# How a Nanobody Reads a Helix and Strand Surface on an HxlR-Type Domain

The target is an HTH hxlR-type domain-containing protein from Alphaproteobacteria, possibly shown here as a single domain. Residues in both chains are numbered sequentially from the first one shown.

Target sequence: MTMQDGKTRFPEGHLTCPVRRTLSVISGKWTLLILHELMVQPRRFNALKRDLNGISQRLLTAQLKAMVEEGLVHREVHDVVPPHVEYSLTAKGHSLKPVIDALEAWGAAEIAAEPAG

Starting nanobody sequence: DVQLVESGGGLVNPGGSLRLSCAASGRTSSGNARGWFRQAPGKEREFVVAITTSGRTVDAVSLEGRFTISRDNAKNTVYLQINSLRPEDTAVYYCASGFLDDDTDEFLAEYVDYWGQGTLVTVSS

Predicted starting complex, target first:
């Protein structure tokens, strides 16, 4: 994406800008953090809530619903004993791994550069 | 870990009543609510009733108050009283422990940490 010097690589304003398209799918920190957690393994709701310290139950419910609707997350009801509900990444959700990895790498470098308290 | 064990299911006539029990064993240290769900053959599990740690009760409006929850903290047990039983109440009844949403009074299946194994209630036709 090239946004400088008055002319973009993607005419019709910003509708074809790849970065803006990606942000329309993964906006907000909780979307990315949920993706990060689900990259490891499928999770039950309350496990996600515990691991995502600071998210409210209402917000996690809304975020997961939106991610299912966007095709990033799959919600499965396991009709076994005991029955349970799990969230997992779809193929589309897994395809964001390079993005999540880049975020993690950049953040780790920032943390390592912080002065010892 | 927590184990939940339901009892009291069985065959009843229409118009009858039944009381289910759910005893919790182990340390019940998570969640703010205990409750009951049910699942009829071929249908999704649905919320019936819950009681919070403060003693507040929430029930599914569609059940018209026929389902009442109570608890005995000394026995770590919750009870489901089912009155005016109808054939459509035939289902496996599951007790549950988890997190009721204080703002919406919702106790969705995904908010449940621990489920019992279920007890079958059959209402004859």
């Amino acid at each position: 994406m090239t946004m400088q010097d008055g002319k973009t690589r993607f005419p019709e304003g910003h509708l074809t800008c790849p970065v803006r398209r990606t942000l329309s799918v993964i906006s907000g920190k909780w979307t990315l953090l949920i993706l990060h957690e689900l990259m490891v393994q499928p999770r039950r709701f309350n496990a996600l809530k515990r691991d995502l310290n600071g998210i409210s139950q209402r917000l996690l419910t809304a975020q997961l619903k939106a991610m299912v609707e966007e095709g990033l997350v799959h919600r499965e009801v396991h009709d076994v004993v005991p029955p349970h509900v799990e969230y997992s990444l779809t193929a589309k959700g897994h395809s964001l791994k390079p993005v999540i990895d880049a975020l993690e790498a950049w953040g780790a470098a920032e943390i390592a550069a912080e002065p010892a308290g | 870990d927590v184990q939940l064990v339901e009892s009291g299911g069985g065959l009843v006539n229409p118009g009858g009543s039944l009381r289910l029990s759910c005893a919790a064993s182990g340390r019940t240290s998570s969640g703010n609510a205990r409750g009951w769900f049910r699942q009829a053959p071929g249908k999704e599990r649905e919320f019936v009733v819950a009681i919070t740690t403060s003693g507040r009760t929430v029930d599914a409006v569609s059940l018209e108050g026929r389902f009442t929850i109570s608890r005995d903290n000394a026995k770590n047990t919750v009870y489901l009283q089912i009155n005016s039983l109808r054939p459509e109440d035939t289902a496996v009844y599951y007790c549950a422990s988890g997190f009721l949403d204080d703002d919406t009074d919702e106790f969705l299946a995904e908010y449940v940490d621990y489920w019992g194994q279920g007890t079958l209630v059959t209402v004859s036709s």

No laboratory measurements were used; the structures and the effects on binding are all computational predictions.

## The end of CDR3: positions 110 and 113

The first variant carries the substitution E to D at position 110, near the end of the binder's CDR3. The starting nanobody, which serves as the current lead, has no confidently modelled pose, so the contacts of its E110 cannot be stated. Both residues are acidic; aspartate is shorter by one methylene group.

Predicted affinity increases greatly, and this variant becomes the current lead. In its modelled complex, D110 forms a salt bridge with the target's R75, hydrogen-bonds to Y87 and packs against F45 and V85. Since the charge is the same in both residues, the shorter side chain probably fits this site better.

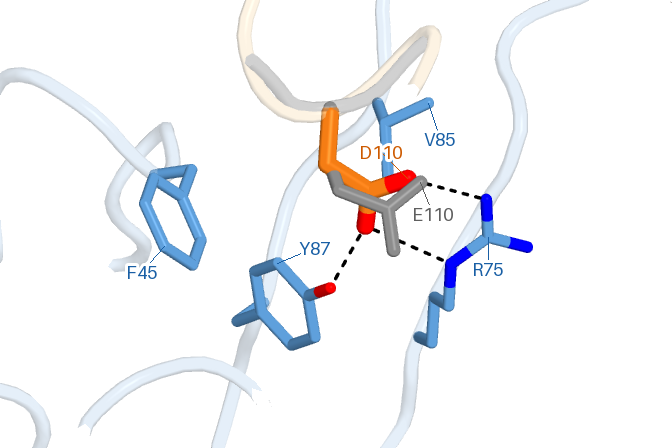
Close-up of E to D at position 110, with the old side chain in gray, the new one in orange and the target's F45, R75, V85 and Y87 in blue. Each close-up shows one of several predicted models, with close polar atoms joined by dashes; a bond that most other predictions lack is treated as absent in the text.

The next variant makes the substitution D to A at position 113, also late in CDR3. In the current lead, the backbone of D113 hydrogen-bonds to the target's R44, while the residue also hydrogen-bonds to N46 and rests against it. Alanine keeps the backbone but has only a methyl group as its side chain.

The substitution is predicted to impair binding severely, and the lead stays as it was. No reliable pose remains from which to read new contacts. A likely reason is that alanine cannot replace aspartate's polar contact with N46.

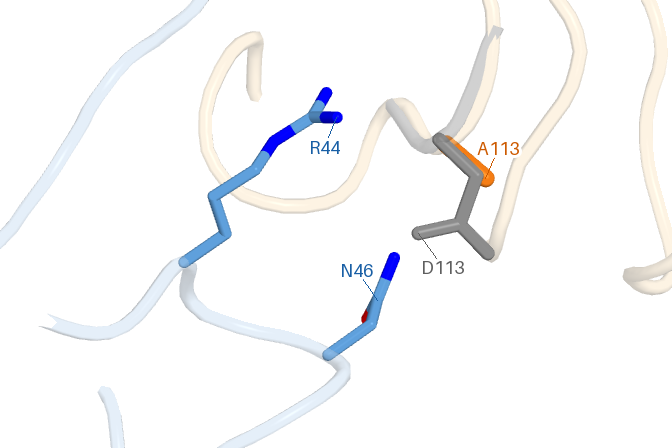
Close-up of D to A at position 113, laid onto the earlier design's pose, with the target's R44 and N46 drawn.

## CDR1: position 31

Here the substitution is G to T at position 31, in the binder's CDR1. G31 has no lasting contact with the target in the current lead. Threonine adds a small branched side chain with a hydroxyl group.

Computed binding is essentially unchanged, and G31 is retained. T31 finds no steady target contact either. Elsewhere, the binder's D101 loses its packing on the target's Q57 and its side-chain hydrogen bond to the backbone of R58, a shift that the contacts at position 31 do not explain.

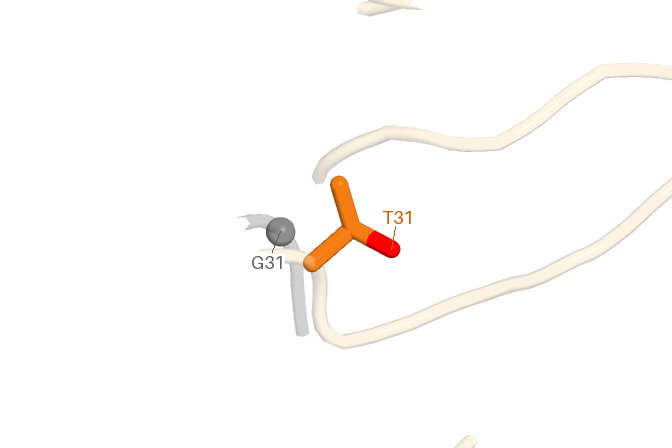
Close-up of G to T at position 31, where no target residue is close enough to be drawn.

## Along CDR3: positions 99 to 113

Attention returns to CDR3 with the substitution Y to S at position 111. In the current lead, Y111 lies against the target's F45 and Q57, hydrogen-bonds to T61, and uses its backbone to hydrogen-bond to N46. Serine retains a hydroxyl group but has no aromatic ring.

The change is computed to be strongly unfavorable, so Y111 stays. The complex no longer has a confident modelled pose. Losing the ring that covers F45 and Q57 is the probable cause, as serine is too small to fill the same space.

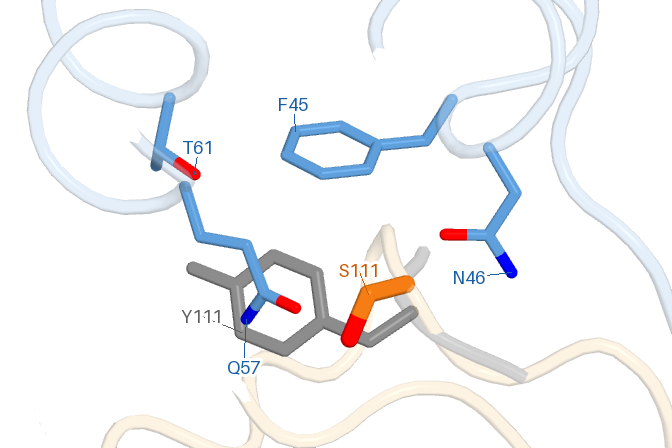
Close-up of Y to S at position 111, with the target's F45, N46, Q57 and T61 drawn.

At position 100, toward the start of CDR3, the substitution is L to F. L100 makes only marginal contact with the target's Q57. Both residues are hydrophobic, but phenylalanine is larger and aromatic.

Predicted affinity decreases sharply, and the lead is kept. The model offers no dependable placement for the variant. So slight a contact does not explain so large a loss; the added bulk may be poorly tolerated here, but that remains a guess.

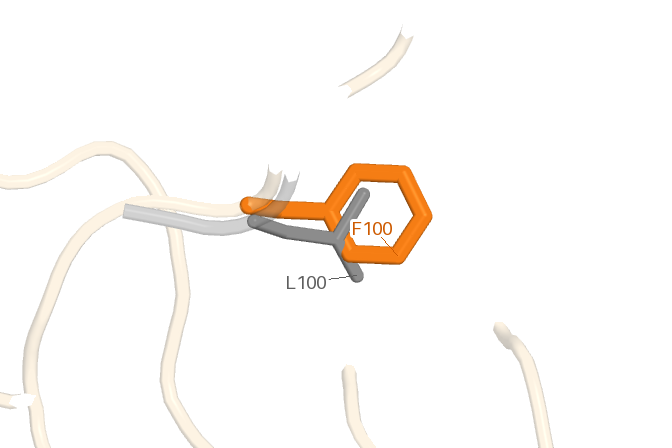
Close-up of L to F at position 100, laid onto the earlier design's pose, where no target residue is close enough to be drawn.

The following variant has the substitution V to S at position 112, between Y111 and D113. The recorded contact of V112 is made by its backbone, which hydrogen-bonds to the target's R44. Serine is smaller and polar, yet has the same kind of backbone.

This substitution is predicted to destabilize the complex to a large degree, and V112 remains in the lead. A trustworthy pose is again missing. The listed contact does not depend directly on the valine side chain, so the contacts alone leave the result unexplained.

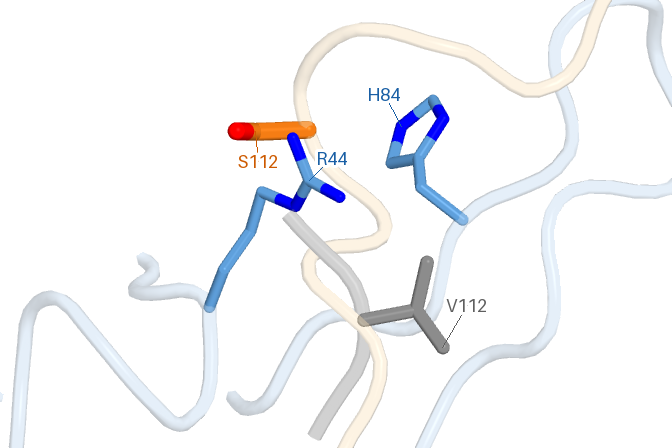
Close-up of V to S at position 112, laid onto the earlier design's pose, with the target's R44 and H84 drawn.

Position 113 is now given a much larger residue, through the substitution D to W. The aspartate being replaced has its backbone hydrogen bond to the target's R44, along with a hydrogen bond to N46 and packing against that same asparagine. Tryptophan is broad, aromatic and uncharged.

Computed binding goes down heavily, and D113 is kept. No new contacts can be assigned with confidence. Like alanine, tryptophan lacks the carboxylate, which suggests that an acidic group matters at this position and that extra surface does not compensate for it.

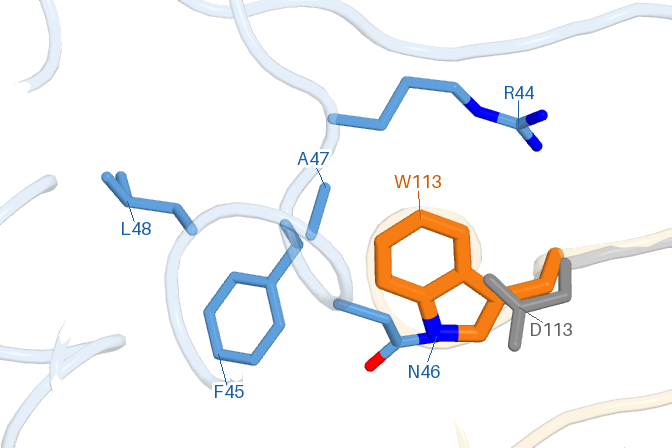
Close-up of D to W at position 113, laid onto the earlier design's pose, with the target's R44, F45, N46, A47 and L48 drawn.

In another variant at position 111, the substitution is Y to R. The tyrosine's role is unchanged in the current lead: packing on the target's F45 and Q57, a hydrogen bond to T61 and a backbone hydrogen bond to N46. Arginine is long and positively charged.

The substitution is predicted to impair binding by a wide margin, and the lead does not change. Its pose cannot be modelled with confidence. Arginine has the length to reach across the site but not the aromatic ring, and its charge is probably a poor match for F45.

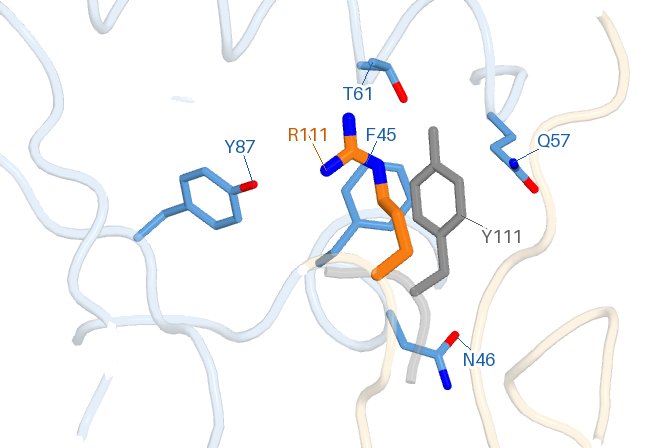
Close-up of Y to R at position 111, with the target's F45, N46, Q57, T61 and Y87 drawn.

At position 99, near the start of CDR3, the substitution is F to W. F99 packs on the target's N46, and its backbone hydrogen-bonds to Q57. The replacement is also aromatic, but larger.

Predicted affinity decreases plainly, though a pose is still found; F99 is retained. W99 preserves the backbone hydrogen bond to Q57 but loses the packing on N46. The binder's Q117 meanwhile gains packing on the target's V81. The larger ring system may simply not fit beside N46.

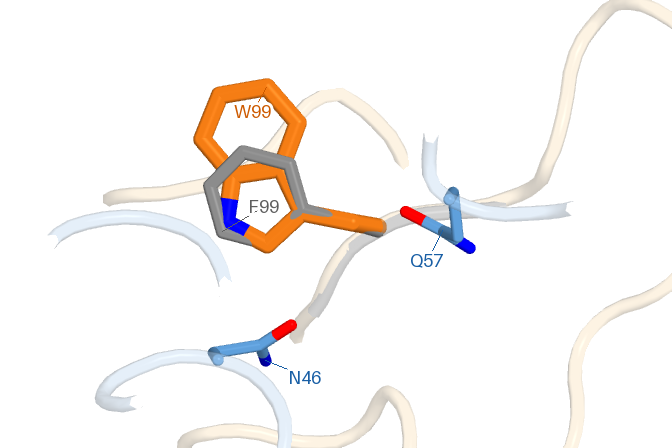
Close-up of F to W at position 99, with the target's N46 and Q57 drawn.

Lysine is the next residue placed at position 111, by the substitution Y to K. It would have to take over from a tyrosine that covers the target's F45 and Q57 and hydrogen-bonds to T61, with its backbone bonded to N46. Lysine offers a flexible chain ending in a positive charge.

The result is computed to be highly unfavorable, and Y111 stays in place. The interface cannot be modelled reliably. As with arginine, a charged, non-aromatic side chain seems unable to substitute for the tyrosine ring.

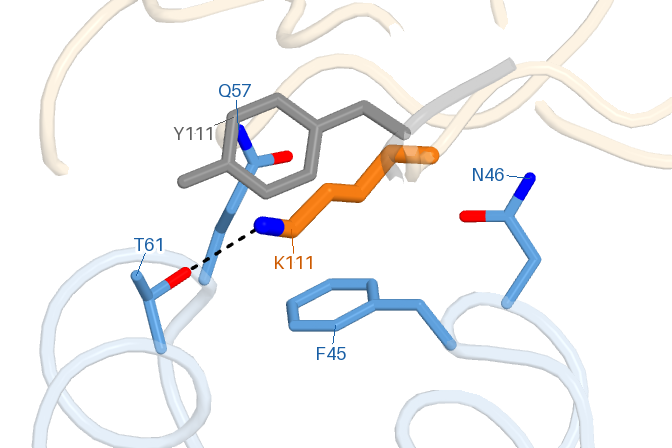
Close-up of Y to K at position 111, with the target's F45, N46, Q57 and T61 drawn.

A polar, uncharged alternative follows at the same position: Y to N at position 111. The contacts at stake are the same, namely F45 and Q57 for packing, T61 for a hydrogen bond and N46 for the backbone. Asparagine can hydrogen-bond, but it is much smaller than tyrosine.

It is predicted to destabilize the complex greatly, leaving the lead as before. No confident arrangement is recovered. Hydrogen-bonding capacity alone is apparently insufficient without the tyrosine's aromatic surface.

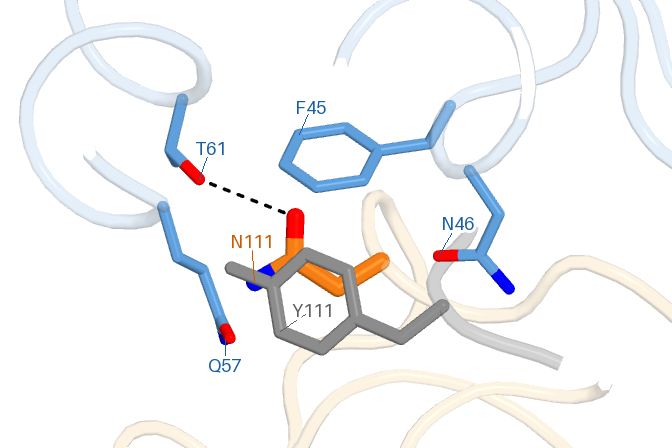
Close-up of Y to N at position 111, with the target's F45, N46, Q57 and T61 drawn.

The substitution L to Y at position 108 lies farther along CDR3. L108 only grazes the target's T61. Tyrosine is larger, and adds an aromatic ring and a hydroxyl group.

Computed binding falls steeply, and L108 is kept. The variant has no credible modelled pose. The leucine's faint contact does not account for the size of this drop; intolerance of a bulkier side chain is possible but not shown.

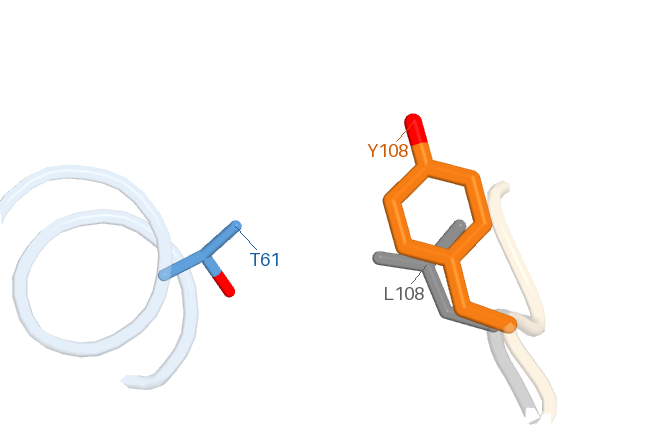
Close-up of L to Y at position 108, with the target's T61 drawn.

Position 110 is revisited with the substitution D to F. D110 forms the salt bridge with the target's R75, hydrogen-bonds to Y87 and packs on F45 and V85. Phenylalanine could offer hydrophobic surface, but no charge.

Predicted affinity drops markedly, so D110 remains. The pose is no longer confident. The probable reason is the loss of the negative charge facing R75, which an aromatic ring cannot replace.

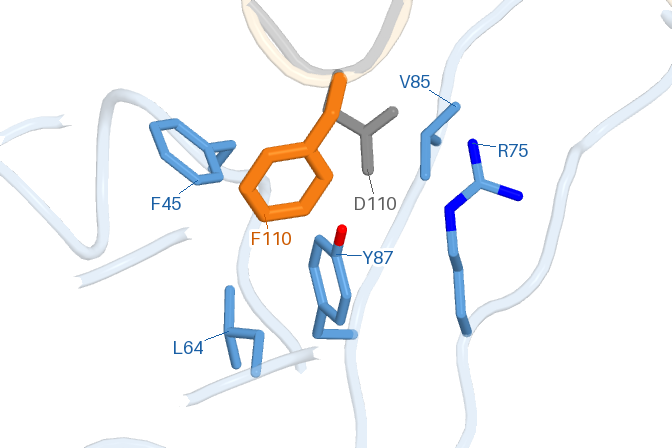
Close-up of D to F at position 110, laid onto the earlier design's pose, with the target's F45, L64, R75, V85 and Y87 drawn.

Next door, the substitution is A to E at position 109. A109 has only slight contact with the target's V85. Glutamate is longer and brings a negative charge.

The substitution is predicted to improve binding clearly, and the variant becomes the current lead. E109 forms a salt bridge with the target's R75 and packs on V85, while the binder's Q117 gains packing on V81. A second acidic residue near R75 is a plausible source of the gain.

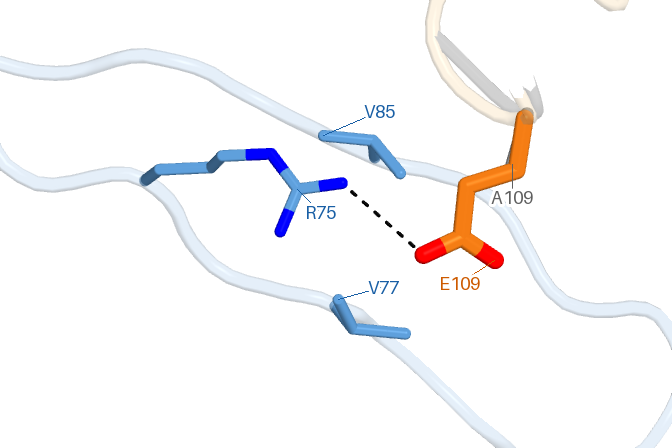
Close-up of A to E at position 109, with the target's R75, V77 and V85 drawn.

With E109 in place, position 111 receives the substitution Y to G. Y111 still packs on the target's F45 and Q57, hydrogen-bonds to T61 and makes its backbone hydrogen bond to N46. Glycine has no side chain beyond a hydrogen atom.

This is computed to be very unfavorable, and the lead is unchanged. No confident pose survives. Glycine removes both the ring and the hydroxyl group, so the side-chain contacts with F45, Q57 and T61 have nothing to replace them.

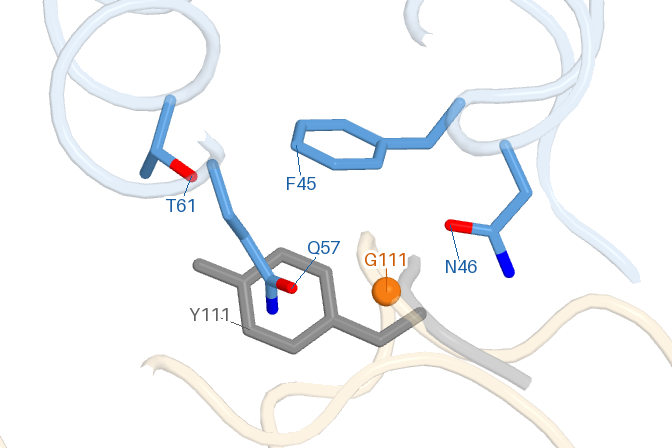
Close-up of Y to G at position 111, with the target's F45, N46, Q57 and T61 drawn.

## CDR1: position 30

In CDR1, the substitution is S to I at position 30. S30 has no steady contact with the target. Isoleucine exchanges a small polar side chain for a larger hydrophobic one.

Predicted affinity stays about level, and S30 is retained. I30 makes no steady contact either, which fits the small effect. The binder's D110 loses its packing on the target's V85, without an evident link to the substitution.

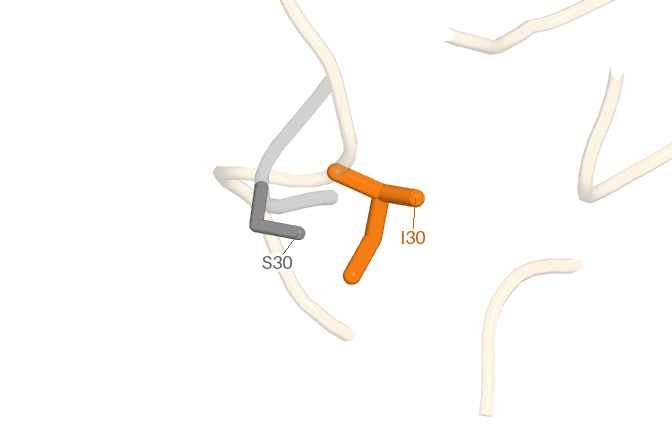
Close-up of S to I at position 30, where no target residue is close enough to be drawn.

## The first half of CDR3: positions 104 and 99

The substitution T to V at position 104 falls in the middle of CDR3. T104 packs on the target's R58. Valine is similar in size and shape, but replaces the hydroxyl group with a methyl group.

The variant is predicted to stabilize the complex, by a clear margin, and becomes the current lead. V104 packs on both Q57 and R58. Nearby, D101 gains hydrogen bonds to Q57 through its backbone and to the backbone of Q57 through its side chain, while the backbone of D103 gains one to R58. There are losses too: Y94 leaves P83, and E109 gives up its salt bridge with R75 and its packing on V85. Valine's more hydrophobic surface may favor the closer packing.

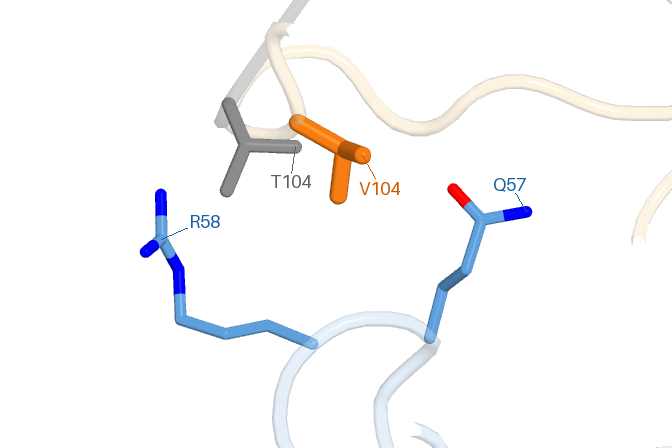
Close-up of T to V at position 104, with the target's Q57 and R58 drawn.

Position 99 is then changed by the substitution F to N. In this lead, F99 has one listed contact, a backbone hydrogen bond to the target's Q57. Asparagine is smaller and polar.

Computed binding shows no meaningful change, and F99 is kept. N99 makes the same backbone hydrogen bond to Q57, which offers a simple reason for the similar result: the surviving contact does not rely on the side chain.

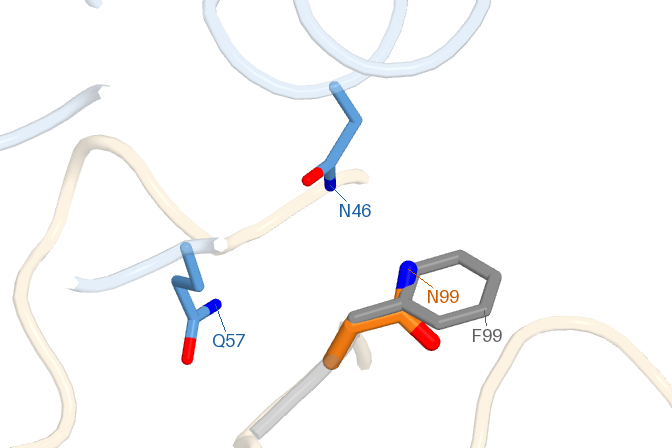
Close-up of F to N at position 99, with the target's N46 and Q57 drawn.

The overall best design is therefore the lead carrying E109, D110 and V104, predicted to bind far better than the starting nanobody.

Final nanobody sequence: DVQLVESGGGLVNPGGSLRLSCAASGRTSSGNARGWFRQAPGKEREFVVAITTSGRTVDAVSLEGRFTISRDNAKNTVYLQINSLRPEDTAVYYCASGFLDDDVDEFLEDYVDYWGQGTLVTVSS

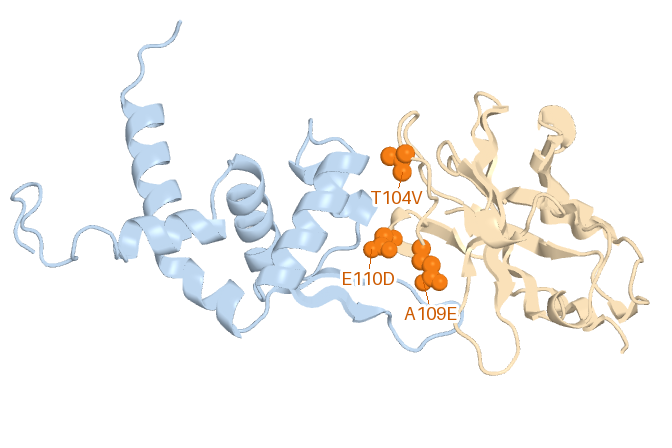
The whole final complex, with the target in pale blue, the binder in pale orange and the side chains that differ from the start as orange spheres.

## What this target wants from a binder

The predictions favor a CDR3 that presents an aromatic residue flanked by acidic ones. At position 111, tyrosine is the only residue tried that retains a confident pose: it covers the target's F45 and Q57 and hydrogen-bonds to T61. Small, polar and positively charged replacements all fail in the model, so they are best avoided.

Position 110 favors aspartate, which pairs with the target's R75 and hydrogen-bonds to Y87. Neither the longer glutamate nor the uncharged phenylalanine gives a confident pose. Position 113 also favors aspartate, beside N46; alanine and tryptophan are both predicted to be poor choices.

At position 104, a compact hydrophobic residue is favored against Q57 and R58. Glutamate at position 109 is favored over alanine, but its salt bridge with R75 is absent once V104 is introduced, so its continuing contribution is uncertain.

Positions 100, 108 and 112 are best left as leucine, leucine and valine, although their contacts do not explain why. Position 99 appears to work mainly through its backbone: asparagine is tolerated in the later lead, whereas tryptophan was unfavorable in an earlier one. The CDR1 substitutions at positions 30 and 31 offer little predicted benefit.

Other modelled contacts remain untested by substitution. D101 bonds to Q57, D103 forms a salt bridge with R58, and the framework residues R45 and W115 pack on P83 and P82, respectively. Keeping them is a reasonable precaution, not a demonstrated requirement.